A binder for this site on the SEC7 domain of human cytohesin-2 faced a problem of mixed chemistry. It had to cover a largely nonpolar helical surface while accommodating the acidic side chains and polar loops around it, groups that are costly to strip of water unless they gain a partner.

The target sequence was: FNMDPKKGIQFLVENELLQNTPEEIARFLYKGEGLNKTAIGDYLGEREELNLAVLHAFVDLHEFTDLNLVQALRQFLWSFRLPGEAQKIDRMMEAFAQRYCLCNPGVFQSTDTCYVLSFAVIMLNTSLHN

The starting design, a helical minibinder of 70 residues, was: SLSLPDQFERLTKELIEELERNGTGNAPRLIRILQQRAAVLEEMVRRGENPAISRLLIQIIDILIRRLRR

The predicted pose of the binder on its target:
Amino acid sequence: FNMDPKKGIQFLVENELLQNTPEEIARFLYKGEGLNKTAIGDYLGEREELNLAVLHAFVDLHEFTDLNLVQALRQFLWSFRLPGEAQKIDRMMEAFAQRYCLCNPGVFQSTDTCYVLSFAVIMLNTSLHN
Amino acid sequence: SLSLPDQFERLTKELIEELERNGTGNAPRLIRILQQRAAVLEEMVRRGENPAISRLLIQIIDILIRRLRR
């Protein structure tokens, strides 16, 4: 998994160690014990249909109700590091912003405000990447 | 005074404060703050301080600025 997360997931599914559903894959990544945080981020950021479904299931495992944005981001980013590609980060943070606004309706005027603010908070946590 | 990572953190807090006050309503101010943060990141790259992460954040800032200009 840690070198090639997509092949790692395929191997686990092929050997019946993990169900091939977005929800079960997301729970596996959410528990995250022993998994490389960068590999988790790379998997969740992939644009393929299964990876996108896993990303949304992963985000849906998070309950952000009554959390401020910083608390929600700390929970979300606890199990993984953001991938090293801006387009993957954009996709992942958009999914996060949509979930946060669903959990906390009326807090932000728009998902775009939540989206931009989330990136600002990530910039505060640059030490998490080093 | 402040190290480049600490300057970056301070500018990030400034961005958060503006977003809490006005959301994305004052796009020119948000763009200026983001440009200042990109400048700090560019200096970090020149000094070799966390260059891979700094380059990535510069790319993200470019995405943010494009969204704000729409």

All structures and effects on binding described here were computed predictions, presumably sensible estimates, and none was measured. Each trial altered the working design, the best one so far. Residues numbered up to 70 belong to the binder, and all higher numbers to the target.

The first trial, L19Q+R67W, replaced a leucine resting on target V116 and L117 and an arginine that paired with D112 and lay against Y115. Predicted binding was about the same. The variant could not be placed reliably on the target, so this said little about either position, and it was set aside.

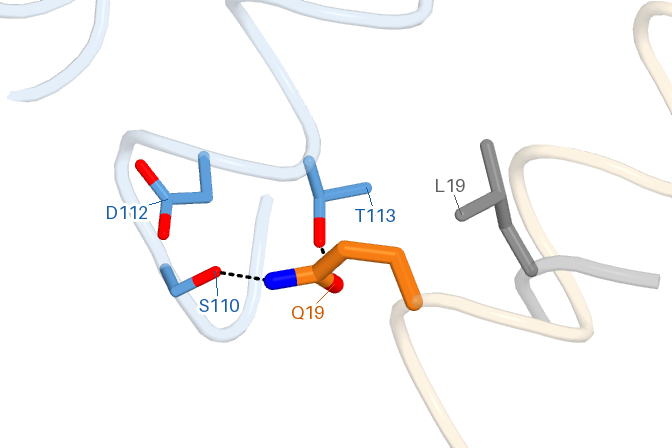
L19Q near target S110, D112 and T113, with the old binder overlaid on the new pose (old side chain gray, new orange, target residues blue). Only one of the repeated predictions is pictured each time, with dashes for its possible hydrogen bonds; the text goes by what most predictions agree on, which may be fewer bonds.

In trial 2, R10S+R37M removed two arginines, the first without a lasting target contact and the second, in helix 2, touching M123. The predicted gain was large, and both changes were kept. M37 still met M123, while binder P5 and F8 reached H129 and L128. An uncharged chain plausibly suited this nonpolar patch better, although neither change was tested alone.

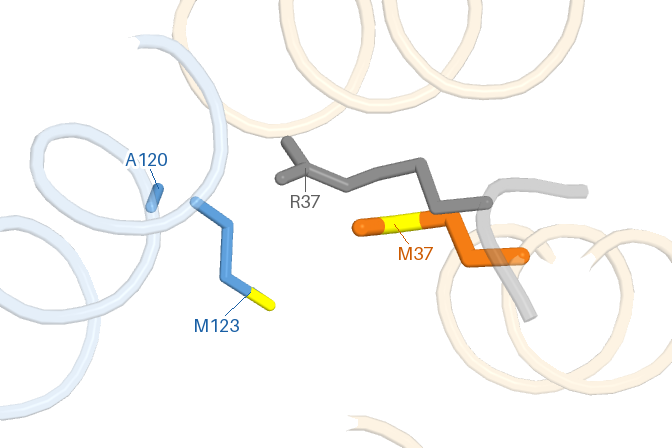
R37M with target A120 and M123.

Trial 3 was G25S+E49M+L57H+I60W. The two loop residues had no regular partner; in helix 3, L57 touched M123, and I60 touched I89 and F119. The variant was predicted to bind slightly better and became the working design. H57 added T126, and W60 spread over L82, F119, I122 and M123. The rings may have covered more surface, but the credit could not be divided.

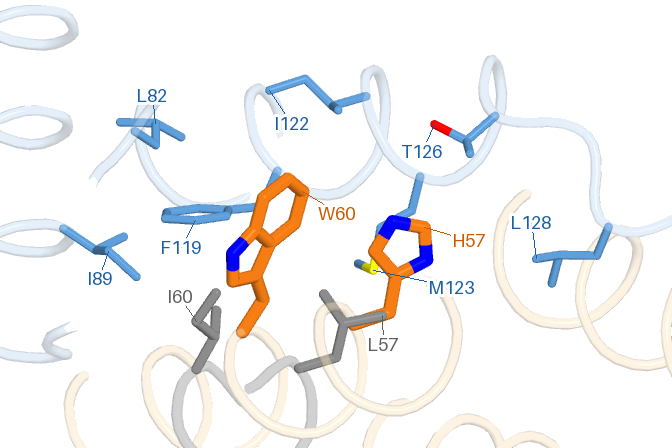
I60W and L57H with target L82, I89, F119, I122, M123, T126 and L128.

Next came P5A+D6E+T12V+L64M. P5 had rested on L128 and H129, D6 had hydrogen-bonded to H129, T12 had met A120 and L124, and L64 had covered Y115, V116 and F119. The set was predicted to be tolerated, without benefit, and was not adopted. A5 and V12 kept their partners, E6 only grazed H129, and M64 traded Y115 for M123. A new hydrogen bond from binder E9 to H129 perhaps compensated for the lost one.

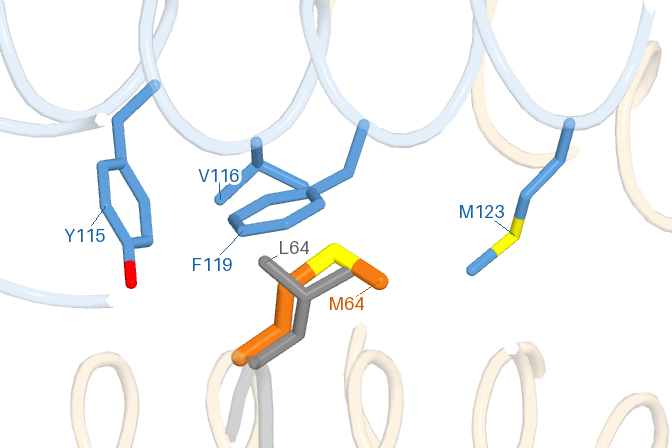
L64M with target Y115, V116, F119 and M123.

L19W+W60Y, in trial 5, enlarged the leucine on V116 and L117 and exchanged the tryptophan spanning L82, F119, I122 and M123. Predicted binding was far weaker. W19 hydrogen-bonded to T113 but left L117, while Y60 gained I89 and lost L82 and I122. Excess bulk at 19 or a hydroxyl in nonpolar surroundings at 60 could have been responsible.

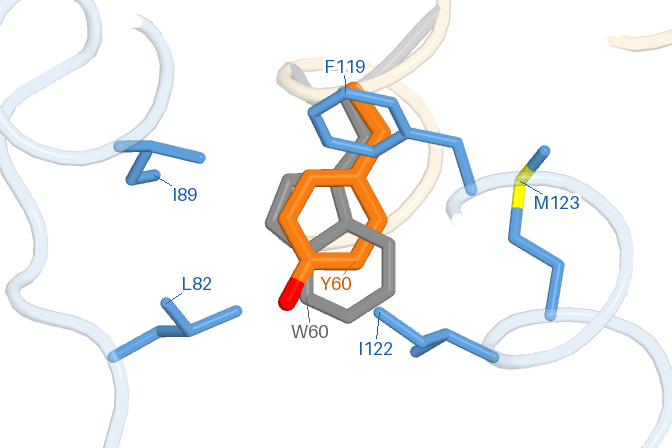
W60Y with target L82, I89, F119, I122 and M123.

Trial 6, H57Q+R67A, altered the histidine on M123 and T126 and the arginine that now formed salt bridges with D90, E94 and D112 beside Y115. A large predicted loss followed. Q57 retained only M123, and A67 scarcely reached Y115. Leaving the acidic cluster without its positive partner was a likely cause, though losing the ring at 57 may have contributed.

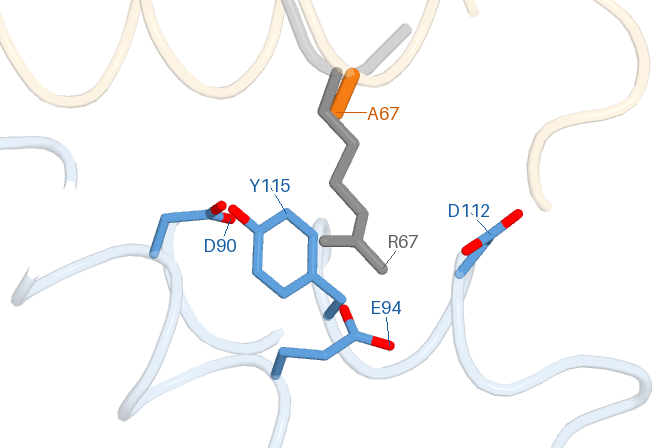
R67A with target D90, E94, D112 and Y115.

In trial 7, S25G+H57F+W60I+I63M changed a loop serine with no steady partner, the two rings flanking M123, and an isoleucine on A86 and I89. This variant was expected to be a weaker binder. F57 preserved the histidine's contacts, but I60 touched only F119 and M63 exchanged I89 for D90, suggesting poorer coverage of the nonpolar surface.

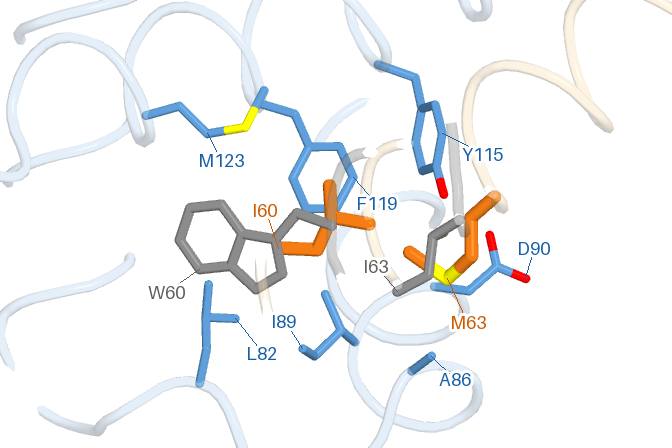
I63M and W60I with target L82, A86, I89, D90, Y115, F119 and M123.

The eighth trial, D6E+W60M, lengthened the aspartate bonded to H129 and replaced the indole lying across L82, F119, I122 and M123. The pair was predicted to be damaging. E6 had no lasting contact, M60 swapped L82 for H129, and binder P5 and F8 left L128. The start of helix 1 may have loosened as a result of either change.

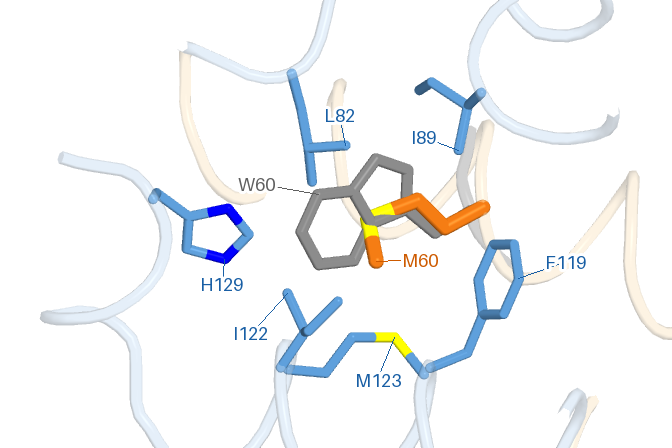
W60M with target L82, I89, F119, I122, M123 and H129.

Trial 9 combined L4P+T24V+W60F+L64T. L4 had no consistent contact, T24 lay against D112 and T113, and W60 and L64 shared F119. The result was predicted to bind worse. V24 kept its partners and F60 stayed on F119 and M123, but T64 held only V116. A polar group at 64 or a proline in helix 1 might have explained the loss.

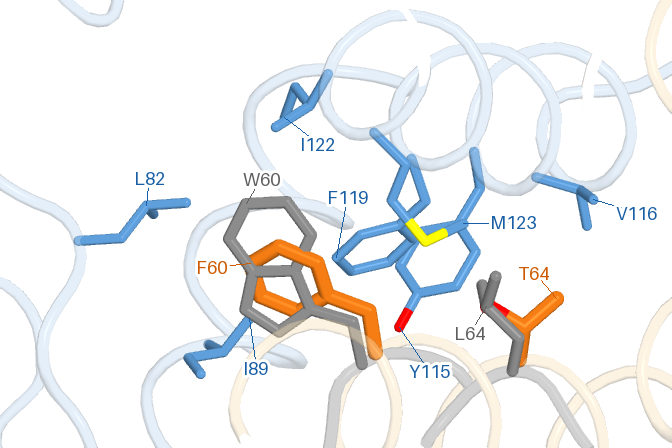
W60F and L64T with target L82, I89, Y115, V116, F119, I122 and M123.

E9F+L64E followed, replacing a glutamate that brushed L124 and H129 and the leucine over Y115, V116 and F119. Binding was predicted to be much weaker. No reliable arrangement of the complex emerged, so contacts offered no explanation, although burying a carboxylate at 64 would be expected to carry a cost.

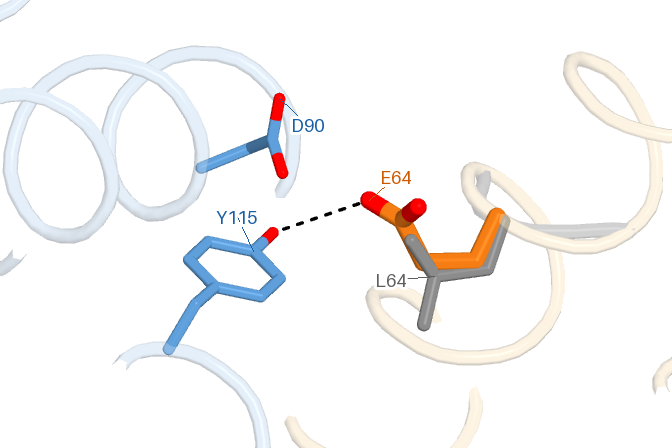
L64E near target D90 and Y115, with the old binder overlaid on the new pose.

Trial 11, T24V+W60F, revisited the threonine beside D112 and T113 and the tryptophan over F119 and its neighbours. Predicted binding was essentially unchanged, and the working design stood. The V24 backbone hydrogen-bonded to T113, and F60 covered L82, I89, F119 and M123. The loss in trial 9 therefore probably involved L4P, L64T or both.

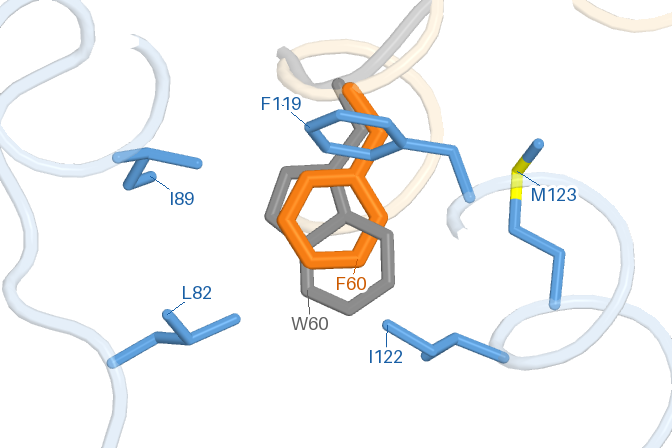
W60F with target L82, I89, F119, I122 and M123.

In trial 12, H57F+W60F exchanged both rings that met M123. Neither a gain nor a loss was predicted, and the changes were dropped. F57 touched M123, T126 and L128, while F60 sat as in the previous trial, suggesting that the ring nitrogens were dispensable in this design.

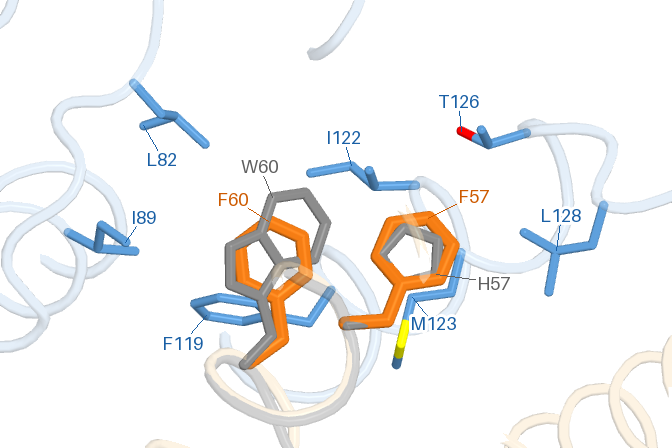
W60F and H57F with target L82, I89, F119, I122, M123, T126 and L128.

Q59E+W60I then replaced a glutamine hydrogen-bonded to the G84 backbone and the tryptophan reaching from L82 to M123. The combination was predicted to be tolerated but was not carried forward. E59 lay against A86, and I60 against I89 and F119. The contacts did not readily explain why this reduced coverage cost so little compared with trial 7.

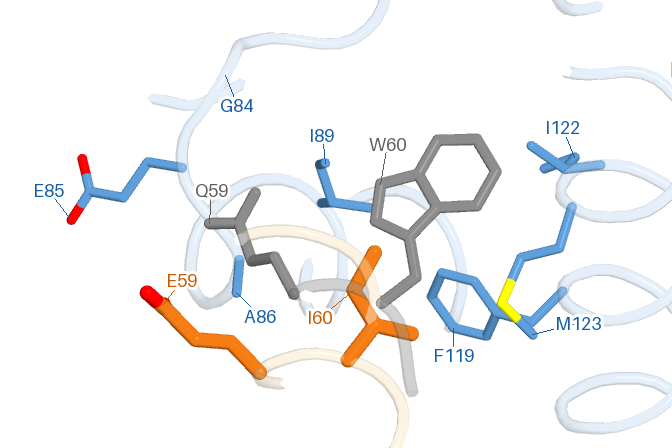
W60I and Q59E with target G84, E85, A86, I89, F119, I122 and M123.

Trial 14, A52R+L64V, changed an alanine without a steady target partner and shortened the leucine on Y115, V116 and F119. The pair was predicted to be advantageous and entered the working design. R52 made no lasting contact, V64 kept V116 and F119, and binder L15, L34 and M37 closed in on F119. The smaller valine may have let that ring settle between the binder's helices, although an effect of R52 could not be excluded.

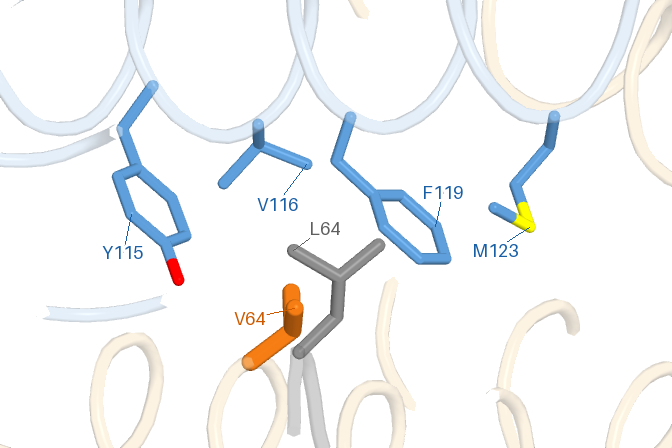
L64V with target Y115, V116, F119 and M123.

Trial 15 introduced P5A+T12V+H57F+I63L. P5 had touched L128 and H129, T12 had met A120 and L124, H57 had lain on M123 and T126, and I63 on A86, Q87 and D90. Predicted binding stayed level, and the set was not retained. All those contacts survived, with V12 adding M123, probably because the replacements were broadly similar in size.

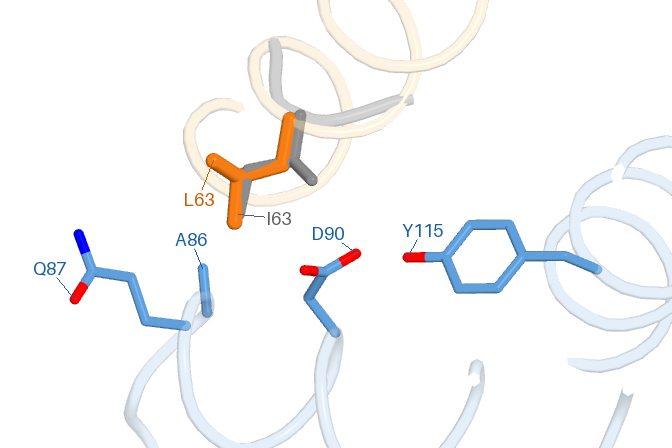
I63L with target A86, Q87, D90 and Y115.

With L19A+M37D, trial 16 altered the leucine on V116 and L117 and the methionine now on F119. A predicted loss resulted. A19 reached only L117, and D37 made no stable contact. Both changes removed nonpolar surface, and aspartate was presumably a poor neighbour for the phenyl ring.

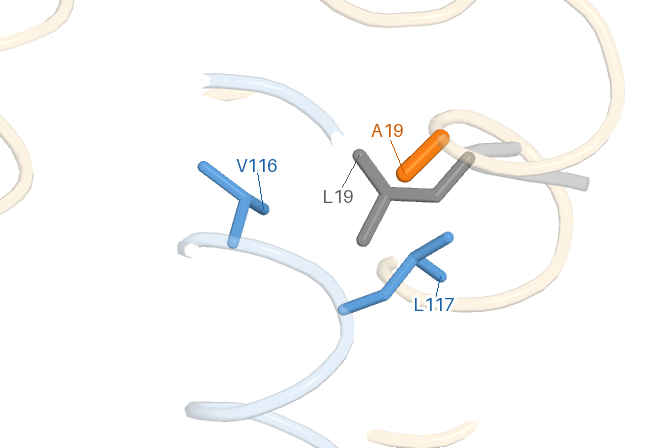
L19A with target V116 and L117.

Trial 17 was D6E+W60F. D6 still bonded to H129, while W60 now lay among I89, M93, F119, I122 and M123 and hydrogen-bonded to Y115. The variant was expected to be a far weaker binder. E6 lost H129; F60 touched I89, D90, Y115 and F119 without the hydrogen bond; and binder L34 and M37 left F119. Each change had appeared in a tolerated set earlier, so the rearranged interface may have become more dependent on tryptophan, though D6E could have shared the blame.

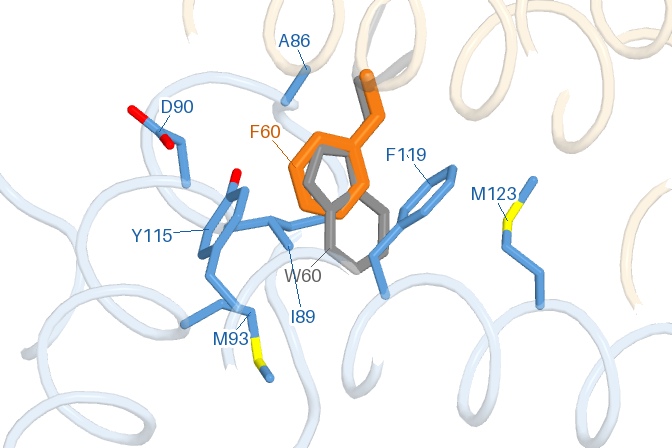
W60F with target A86, I89, D90, M93, Y115, F119 and M123.

In trial 18, L19S+L56Y replaced one leucine on V116 and L117 and another on G84, E85, A86 and I89. Predicted binding was weaker. S19 kept only L117, and Y56 hydrogen-bonded to the P83 backbone but gave up A86 and I89. The new bond apparently did not repay the nonpolar contact lost at the two sites.

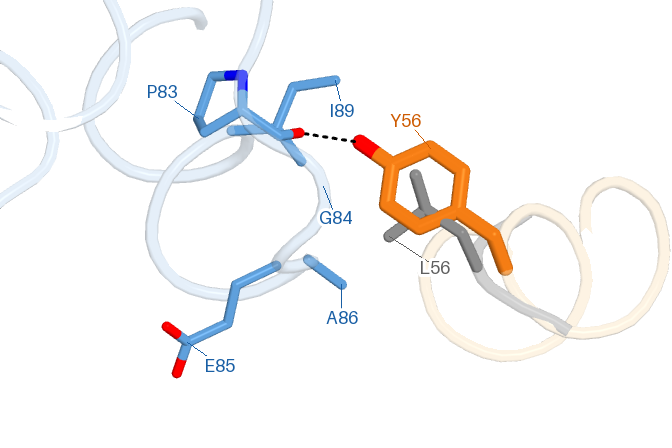
L56Y with target P83, G84, E85, A86 and I89.

The best design overall came from trial 14 and carried R10S+G25S+R37M+E49M+A52R+L57H+I60W+L64V. It was predicted to bind far better than the start, with a confidently modelled interface.

Its sequence was: SLSLPDQFESLTKELIEELERNGTSNAPRLIRILQQMAAVLEEMVRRGMNPRISRLHIQWIDIVIRRLRR

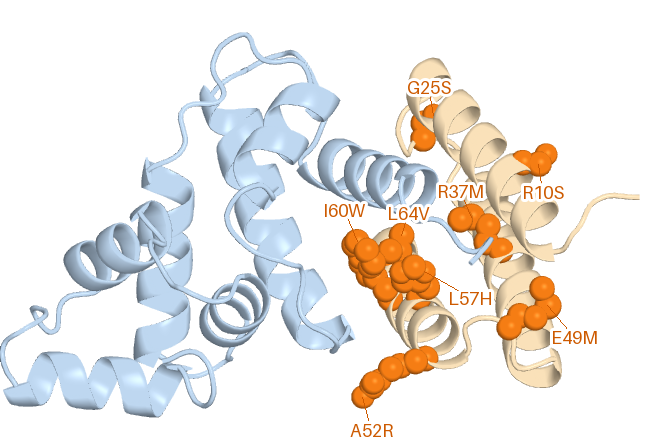
The final complex, with the target pale blue, the binder pale orange and side chains that differ from the start as orange spheres.

The predictions favored a binder that surrounded target F119 with nonpolar side chains, here L15, L34, M37, W60, I61 and V64. Tryptophan was the preferred residue at 60 in that arrangement, with a compact hydrophobic residue at 64 and an uncharged one at 37. Around this core they favored leucines at 19 and 56, histidine or phenylalanine at 57 against M123 and T126, arginine at 67 facing D90, E94 and D112, and, less certainly, aspartate at 6 for H129. Conservative replacements at 5, 12 and 24 appeared tolerable. Because changes always came in groups, the warnings remained inferences: predicted losses accompanied polar or acidic residues at 64, aspartate at 37, very small or very bulky residues at 19, tyrosine at 56 or 60, and alanine in place of arginine at 67.